# Editing an antibody Fv against a CdiI immunity protein

The target is a CdiI immunity protein domain-containing protein from Chloroflexota: MSDERLRKQIADFFVRTGHAHHQAFLETDGADPDWPLWYADYMREELAKLLNAEFTRSELTYLLVRLDKERAFNAPGSYWPDYYAKQLLNWYL

The starting Fv, with heavy (HC) and light (LC) chains each numbered sequentially: VH: EVQLVESGGGLVQPGGSLRLSCAASGFTYSNYNAHWVRQAPGKGLEWVAYINTKYGLTYYADSVKGRFTISADTSKNTAYLQMNSLRAEDTAVYYCARGEPVDPLYTREYWGQGTLVTVSS VL: DIQMTQSPSSLSASVGDRVTITCRASQSDYIDLAWYQQKPGKAPKLLIYSASYLESGVPSRFSGSRSGTDFTLTISSLQPEDFATYYCQQRNDVPWTFGQGTKVEIK

Co-folded model of the target and the binder:
Amino acid sequence: MSDERLRKQIADFFVRTGHAHHQAFLETDGADPDWPLWYADYMREELAKLLNAEFTRSELTYLLVRLDKERAFNAPGSYWPDYYAKQLLNWYL
Amino acid sequence: EVQLVESGGGLVQPGGSLRLSCAASGFTYSNYNAHWVRQAPGKGLEWVAYINTKYGLTYYADSVKGRFTISADTSKNTAYLQMNSLRAEDTAVYYCARGEPVDPLYTREYWGQGTLVTVSS
Amino acid sequence: DIQMTQSPSSLSASVGDRVTITCRASQSDYIDLAWYQQKPGKAPKLLIYSASYLESGVPSRFSGSRSGTDFTLTISSLQPEDFATYYCQQRNDVPWTFGQGTKVEIK
Repeated sequence: MSDERLRKQIADFFVRTGHAHHQAFLETDGADPDWPLWYADYMREELAKLLNAEFTRSELTYLLVRLDKERAFNAPGSYWPDYYAKQLLNWYL
Repeated sequence: EVQLVESGGGLVQPGGSLRLSCAASGFTYSNYNAHWVRQAPGKGLEWVAYINTKYGLTYYADSVKGRFTISADTSKNTAYLQMNSLRAEDTAVYYCARGEPVDPLYTREYWGQGTLVTVSS
Repeated sequence: DIQMTQSPSSLSASVGDRVTITCRASQSDYIDLAWYQQKPGKAPKLLIYSASYLESGVPSRFSGSRSGTDFTLTISSLQPEDFATYYCQQRNDVPWTFGQGTKVEIK
């Protein structure tokens, strides 16, 4: 119950992050090879509060890279904001 | 300028084969997933196939699984759809699309003009 | 597999009308929903992604919303260039599926 609500909150935060990133990278139409660093910097404080966790910017960057790779192999075609939200909850239960 | 140009459509008999190409310009294909979507005359849109070009992972609609193969050649910046054992119900305009990036990013979506495949005796 | 049931299959409207089109998802999960416009002989054009985000260059009279498993495309004041067929698509799980389409015709 609260996990489903929190999952949707985290998924919505990923969606908002992606759109904020696109606005910051309009000149390249969203292309950014350093997206994990940008996302980590944008999300770290609020995401840590949502998960009741602590991580540095570097640690979150690593987690985002890991999530991206795992989704490609384990849940191909899945909606990435929701996949990331579900996995983060599973890791930080 | 981003462009996608499909080619390879035509008339083919049932049981025959065709290879569709989707040549891309204005971007590097290896950074994006590629999709094929088809539309039978007078009908709606049907997703056909998808390739994650970063890892080479492929997925197919049940209606084409085992008969169609999607691939990409990053050196030619081109995606392909190999269609084997063609049936009358495969008659459609086939569109390629530059789908979502391989990374969790948002970008504009681009489609080709479509290429007609007609499967008829 | 996620099925999208789109309604109505067609509608007639006049320039200036408010038009709404609905898609219902067969599952209550978190759905990545897109709306496309298609004119005869042309490729589909993305209007709305992530249920409510407007694609670059799409007029602000188009909007999308979600209520549970129901997704709605709204055209606040129909223009002559808006007569077309509209499709929803879920991009949540493969196989990615489209709604059946809604043809918007001039009254």

All structures and binding effects here are computed predictions, not experimental measurements.

## Round 1: LC aspartate 29 to threonine, LC tyrosine 30 to phenylalanine

Problem: LC Asp29 grazes target Arg7. LC Tyr30 contacts target Ala11, Tyr79 and Asp82 and hydrogen-bonds to Asp12. What happens without the charge and hydroxyl?

Solution: Predicted affinity decreases. LC Thr29 has no stable contact, and LC Phe30 lies against target Arg7 and Lys86. The loop may sit differently, but neither edit is isolated.

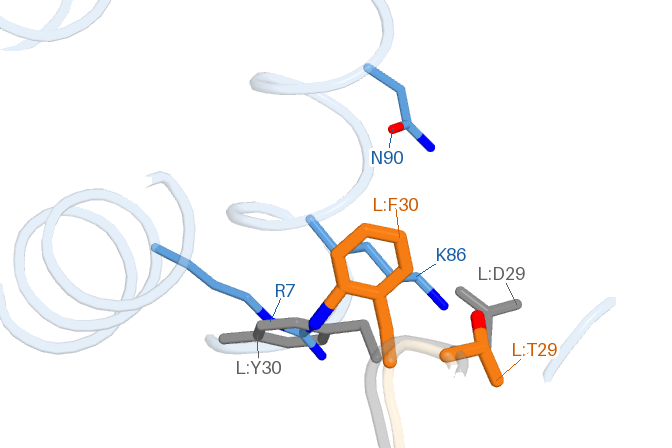
LC aspartate 29 to threonine and tyrosine 30 to phenylalanine (old gray, overlaid on new orange), with target Arg7, Lys86 and Asn90 (blue). In every panel, a dashed line is a polar contact in that particular model; a bond that most other predictions lack is treated as absent in the text.

## Round 2: HC tyrosine 106 to asparagine

Problem: HC Tyr106 rests against target Gly18, His19 and Trp80. Can a small amide substitute?

Solution: Predicted binding is reduced. Asparagine only brushes target Gly18, His22 and Gly30, probably covering too little surface.

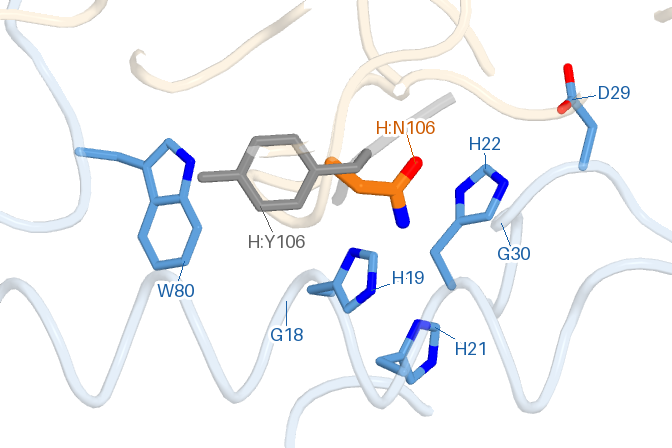
HC tyrosine 106 to asparagine, with target Gly18, His19 and Trp80.

## Round 3: HC tyrosine 59 to glycine

Problem: HC Tyr59, in CDR-H2, leans on target Pro76. What does removing its side chain do?

Solution: Predicted affinity increases, and this becomes the baseline. Glycine makes no lasting contact, but LC Asp29 meets target Lys8 and LC Arg66 forms a salt bridge with target Asp12. Losing the ring may let the Fv settle differently.

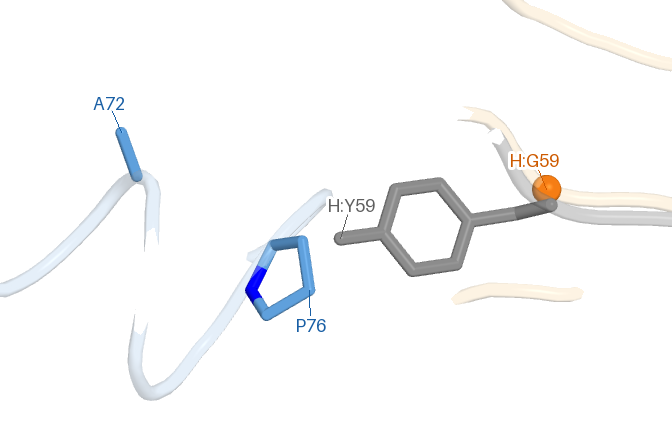
HC tyrosine 59 to glycine, with target Ala72 and Pro76.

## Round 4: LC tyrosine 53 to leucine

Problem: LC Tyr53, in CDR-L2, covers Val15 and His19 on a target helix. Will an aliphatic side chain serve?

Solution: The edit is predicted to be very damaging. Leucine only skims both residues, and HC Arg108 loses its backbone hydrogen bond to target Asp29. Hydrophobicity alone seems insufficient.

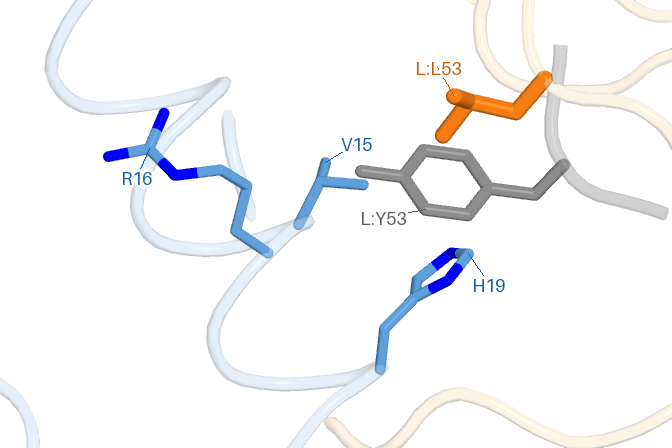
LC tyrosine 53 to leucine, with target Val15 and His19.

## Round 5: HC threonine 107 to glutamate, LC asparagine 92 to isoleucine

Problem: HC Thr107 touches target Asp29, and LC Asn92 touches target Tyr79. How do an acid and a hydrophobe fare?

Solution: Predicted affinity decreases sharply. HC Glu107 finds no steady partner, while LC Ile92 hydrogen-bonds to target Ser78, backbone to backbone. Repulsion from target Asp29 is plausible, though either edit could be responsible.

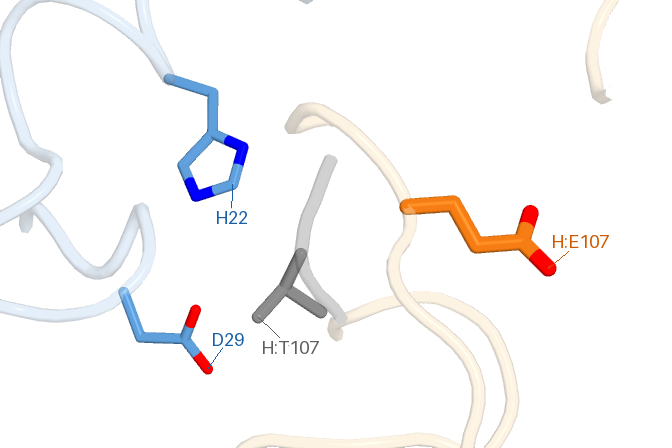
HC threonine 107 to glutamate, with target His22 and Asp29.

## Round 6: LC tyrosine 53 to methionine

Problem: Can flexible methionine replace the ring against target Val15 and His19?

Solution: Predicted binding is greatly reduced. Methionine holds no stable contact, and HC Tyr106 leaves target Val15, Gly18 and Trp80. LC Tyr53 may help position CDR-H3.

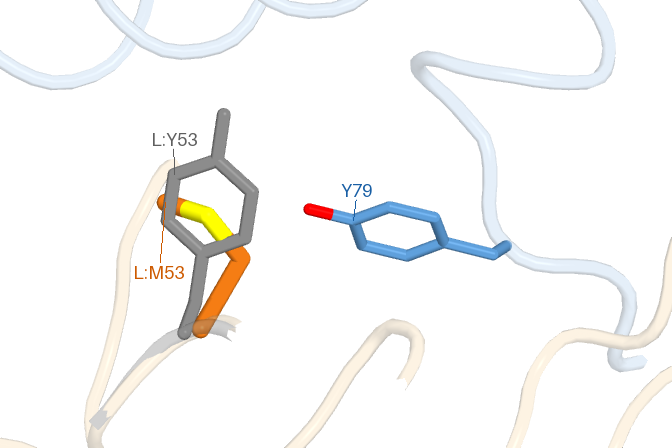
LC tyrosine 53 to methionine, old binder overlaid on the new pose, with target Tyr79.

## Round 7: LC tyrosine 30 to methionine

Problem: LC Tyr30 sits among target Lys8, Ala11, Tyr79 and Asp82, hydrogen-bonding to Asp12. How does methionine compare?

Solution: Predicted binding is essentially unchanged, and the baseline stays. Methionine keeps all these partners except Asp12, suggesting the hydrogen bonds are dispensable.

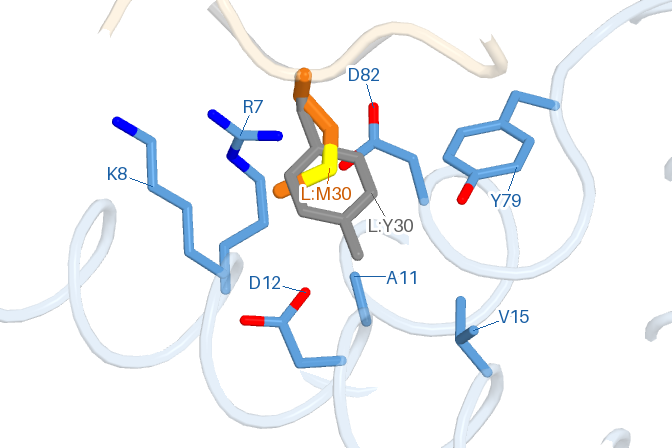
LC tyrosine 30 to methionine, with target Lys8, Ala11, Asp12 and Tyr79.

## Round 8: LC tyrosine 30 to phenylalanine

Problem: What if LC Tyr30, hydrogen-bonded to target Asp12, loses only its hydroxyl?

Solution: This is predicted to be tolerated, without displacing the baseline. The ring still meets target Ala11, Tyr79 and Asp82. Round 1's loss may therefore involve LC Thr29, although that baseline differs.

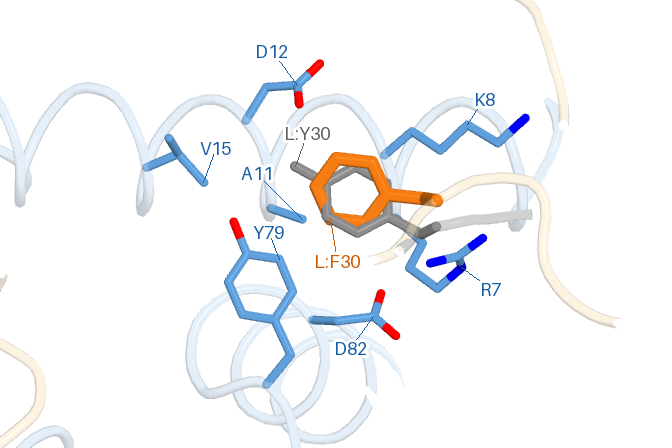
LC tyrosine 30 to phenylalanine, with target Ala11, Asp12, Tyr79 and Asp82.

## Round 9: LC tyrosine 53 to threonine

Problem: Does a smaller hydroxyl-bearing residue suit tyrosine's place on target Val15 and His19?

Solution: Predicted affinity decreases steeply. Threonine makes no persistent contact, and HC Tyr106 loses target Val15 and Trp80. New polar contacts elsewhere apparently cannot replace a broad ring.

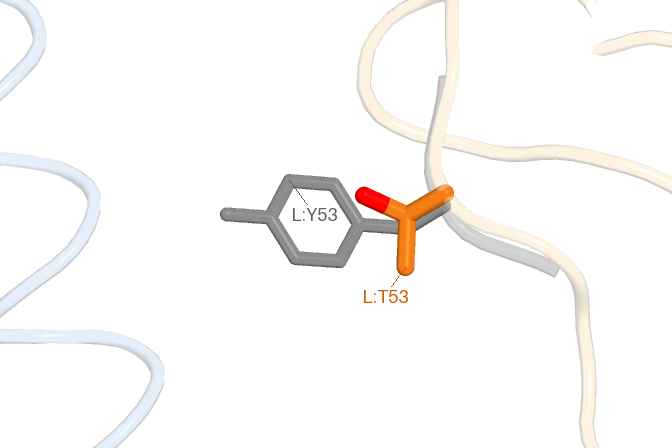
LC tyrosine 53 to threonine, old binder overlaid on the new pose, with no target residue close enough to draw.

## Round 10: LC tyrosine 30 to valine

Problem: Can valine fill tyrosine's site among target Lys8, Ala11, Asp12, Tyr79 and Asp82?

Solution: The edit is predicted to be damaging. Valine engages none of them steadily, though LC Ile31 picks up target Tyr79 and Asp82. It probably lacks the reach of methionine or phenylalanine.

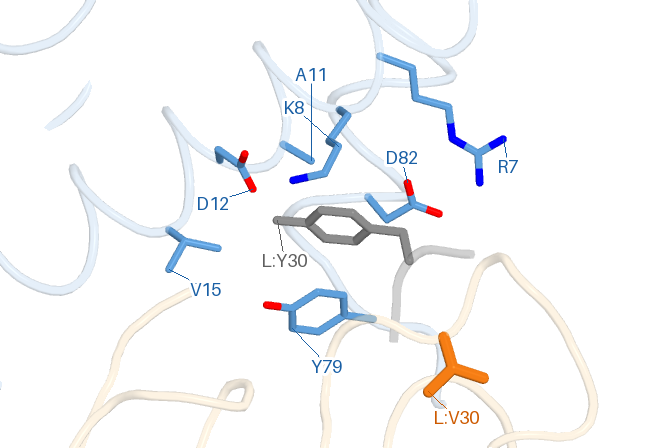
LC tyrosine 30 to valine, with target Ala11, Tyr79 and Asp82.

## Round 11: HC tyrosine 106 to alanine

Problem: In the baseline, HC Tyr106 contacts target Val15, Gly18 and Trp80. What follows from trimming it to a methyl group?

Solution: Predicted binding is strongly reduced. Alanine merely grazes target Gly18, His19, His22 and Gly30, while HC Thr107 and Arg108 lose contacts with target Asp29. The ring may brace this stretch of CDR-H3.

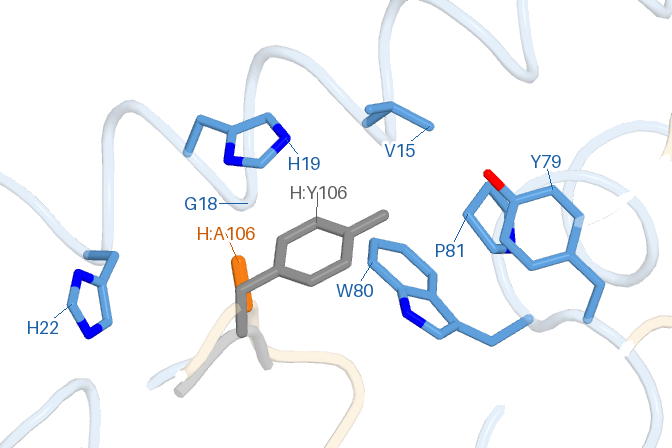
HC tyrosine 106 to alanine, with target Val15, Gly18 and Trp80.

## Round 12: HC threonine 107 to lysine

Problem: HC Thr107 lies against target Asp29. What does a positive charge do here?

Solution: Predicted affinity decreases. Lysine touches target Asp29 and Gly30 without a salt bridge, and HC Tyr106 loses target Val15 and Trp80. Glutamate accompanies those same losses in round 5, so long side chains may displace the neighboring ring.

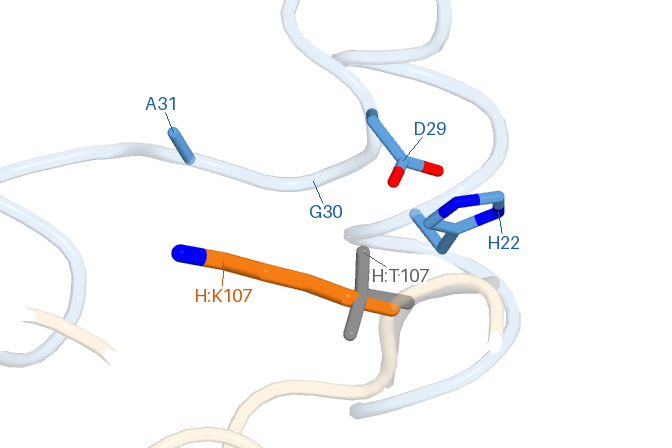
HC threonine 107 to lysine, with target Asp29 and Gly30.

## Round 13: HC tyrosine 106 to threonine

Problem: Can branched, polar threonine take over tyrosine's contacts with target Val15, Gly18 and Trp80?

Solution: A large decrease in affinity is predicted. Threonine only skims target Gly18, His19 and His22, and HC Thr107 and Arg108 again lose contacts with target Asp29. A hydroxyl without bulk seems inadequate.

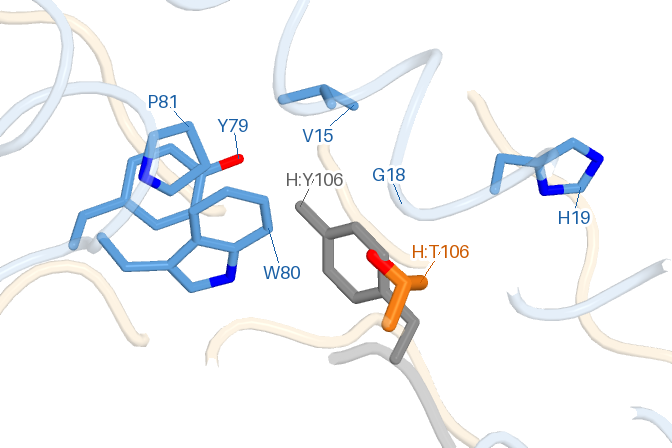
HC tyrosine 106 to threonine, with target Val15, Gly18 and Trp80.

## Round 14: LC asparagine 92 to serine

Problem: LC Asn92, in CDR-L3, rests on target Tyr79. What does shortening it do?

Solution: Predicted binding is improved, and serine joins the baseline. It lightly touches target Gly77, Ser78 and Tyr79, while some contacts elsewhere disappear. The contacts do not explain the gain.

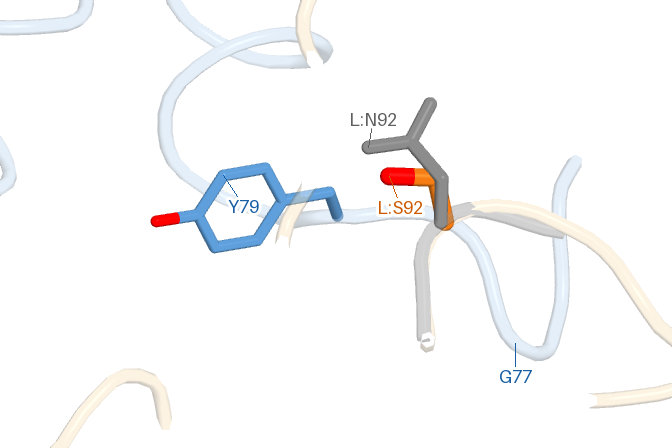
LC asparagine 92 to serine, with target Gly77 and Tyr79.

## Round 15: HC proline 104 to isoleucine, HC tyrosine 106 to phenylalanine

Problem: HC Pro104 nestles among target Trp35, Trp80 and Tyr84, its backbone hydrogen-bonded to Tyr39. HC Tyr106 contacts target Gly18 and Trp80. How does a more hydrophobic pair fare?

Solution: The pair is predicted to be highly damaging. HC Ile104 keeps the aromatic neighbors but loses the hydrogen bond, and HC Phe106 trades target Trp80 for Val15 and His19. Proline's rigidity may matter, but the edits are not separated.

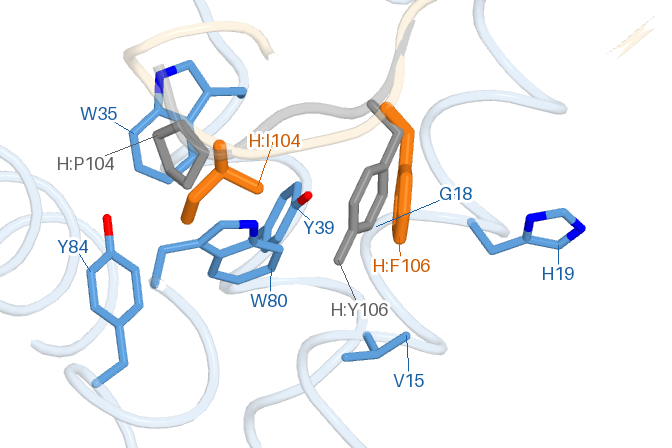
HC proline 104 to isoleucine and tyrosine 106 to phenylalanine, with target Trp35, Tyr39 and Trp80.

## Round 16: HC leucine 57 to lysine, LC aspartate 29 to isoleucine

Problem: HC Leu57 contacts target Ala72, and LC Asp29 forms a salt bridge with target Arg7, near Asp82. What if one gains charge and the other loses it?

Solution: Predicted affinity decreases greatly. The pose shifts, HC Lys57 meets target Phe73, and LC Ile29 has no stable partner. The lost salt bridge may contribute, as may the lysine.

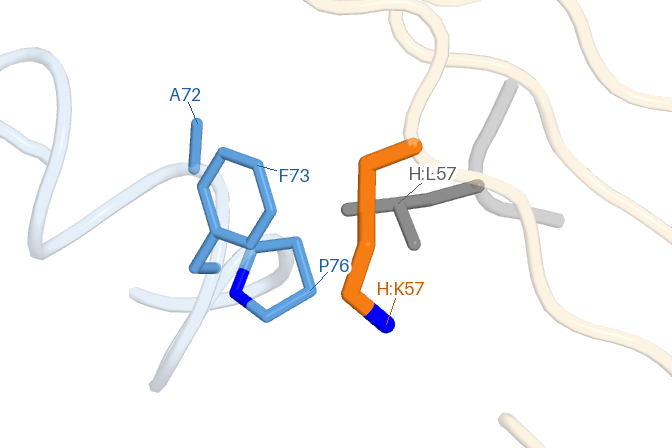
HC leucine 57 to lysine, with target Ala72, Phe73 and Pro76.

## Round 17: HC arginine 98 to lysine, LC valine 94 to alanine

Problem: HC Arg98 forms a salt bridge with target Asp29, and LC Val94 brushes target Pro76 and Gly77. What happens when both shrink?

Solution: The pair is predicted to be advantageous and enters the baseline. HC Lys98 scarcely reaches target Asp29, LC Ala94 has no steady contact, and HC Leu57 gains target Pro76. A subtle repacking is possible, but neither edit earns sole credit.

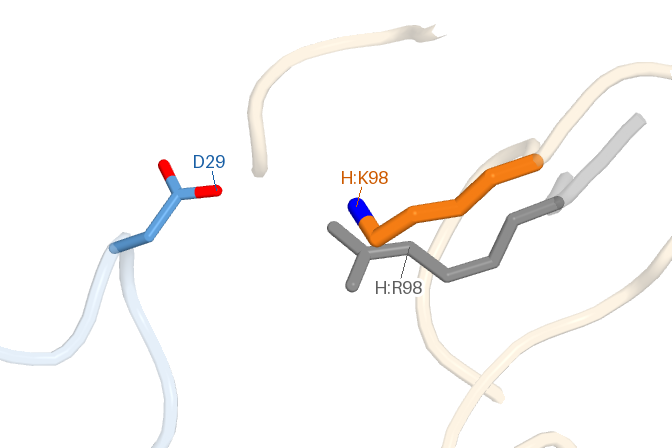
HC arginine 98 to lysine, with target Asp29.

## Round 18: LC aspartate 32 to leucine, LC tyrosine 53 to methionine

Problem: LC Asp32 lies against target Tyr79, and LC Tyr53 against target Val15 and His19. Do two nonpolar replacements suit?

Solution: Predicted binding is severely reduced. The pose is too uncertain to assign contacts. Round 6 suggests methionine could account for the loss, leaving leucine's effect unknown.

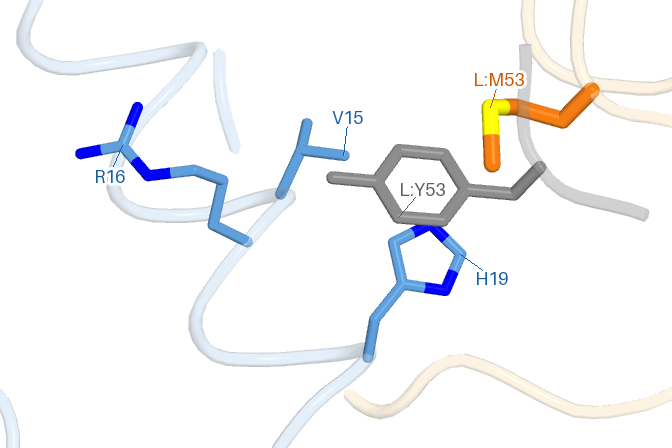
LC tyrosine 53 to methionine, with target Val15, Arg16 and His19.

## The resulting design

The best design comes from round 17 and carries HC Gly59, HC Lys98, LC Ser92 and LC Ala94. Its interface is confidently modelled, and predicted binding is much improved over the start.

Final sequence: VH: EVQLVESGGGLVQPGGSLRLSCAASGFTYSNYNAHWVRQAPGKGLEWVAYINTKYGLTGYADSVKGRFTISADTSKNTAYLQMNSLRAEDTAVYYCAKGEPVDPLYTREYWGQGTLVTVSS VL: DIQMTQSPSSLSASVGDRVTITCRASQSDYIDLAWYQQKPGKAPKLLIYSASYLESGVPSRFSGSRSGTDFTLTISSLQPEDFATYYCQQRSDAPWTFGQGTKVEIK

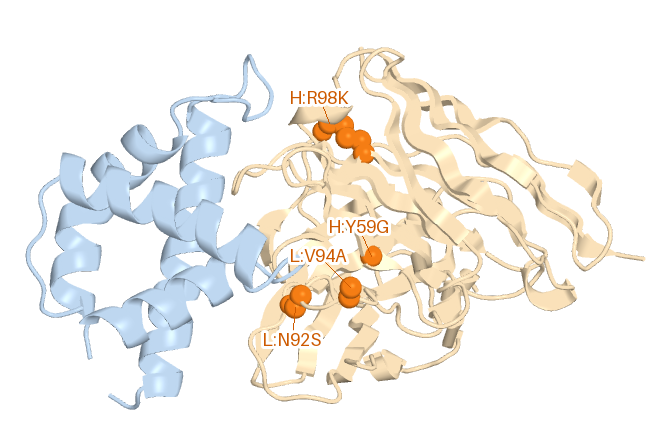
The final complex, with target pale blue, binder pale orange and edited side chains as orange spheres.

## What this target wants

The predictions favor a CDR-H3 that fits the target's aromatic patch: HC Pro104 and Leu105 against target Trp35 and Tyr39, and the large HC Tyr106 ring on target Gly18 and Trp80. Compact HC Thr107 and the HC Arg108 backbone hydrogen-bond to target Asp29.

They also favor LC Tyr53 over target Val15 and His19, and a long or aromatic side chain at LC position 30, where the hydroxyl is optional. LC Asp29, paired with target Arg7, seems worth keeping, though it is never edited alone.

Predicted gains come from smaller side chains around these anchors. The changes to avoid are replacing HC Tyr106 or LC Tyr53 with nonaromatic residues, shortening LC position 30 to valine, and placing a long charged side chain at HC position 107.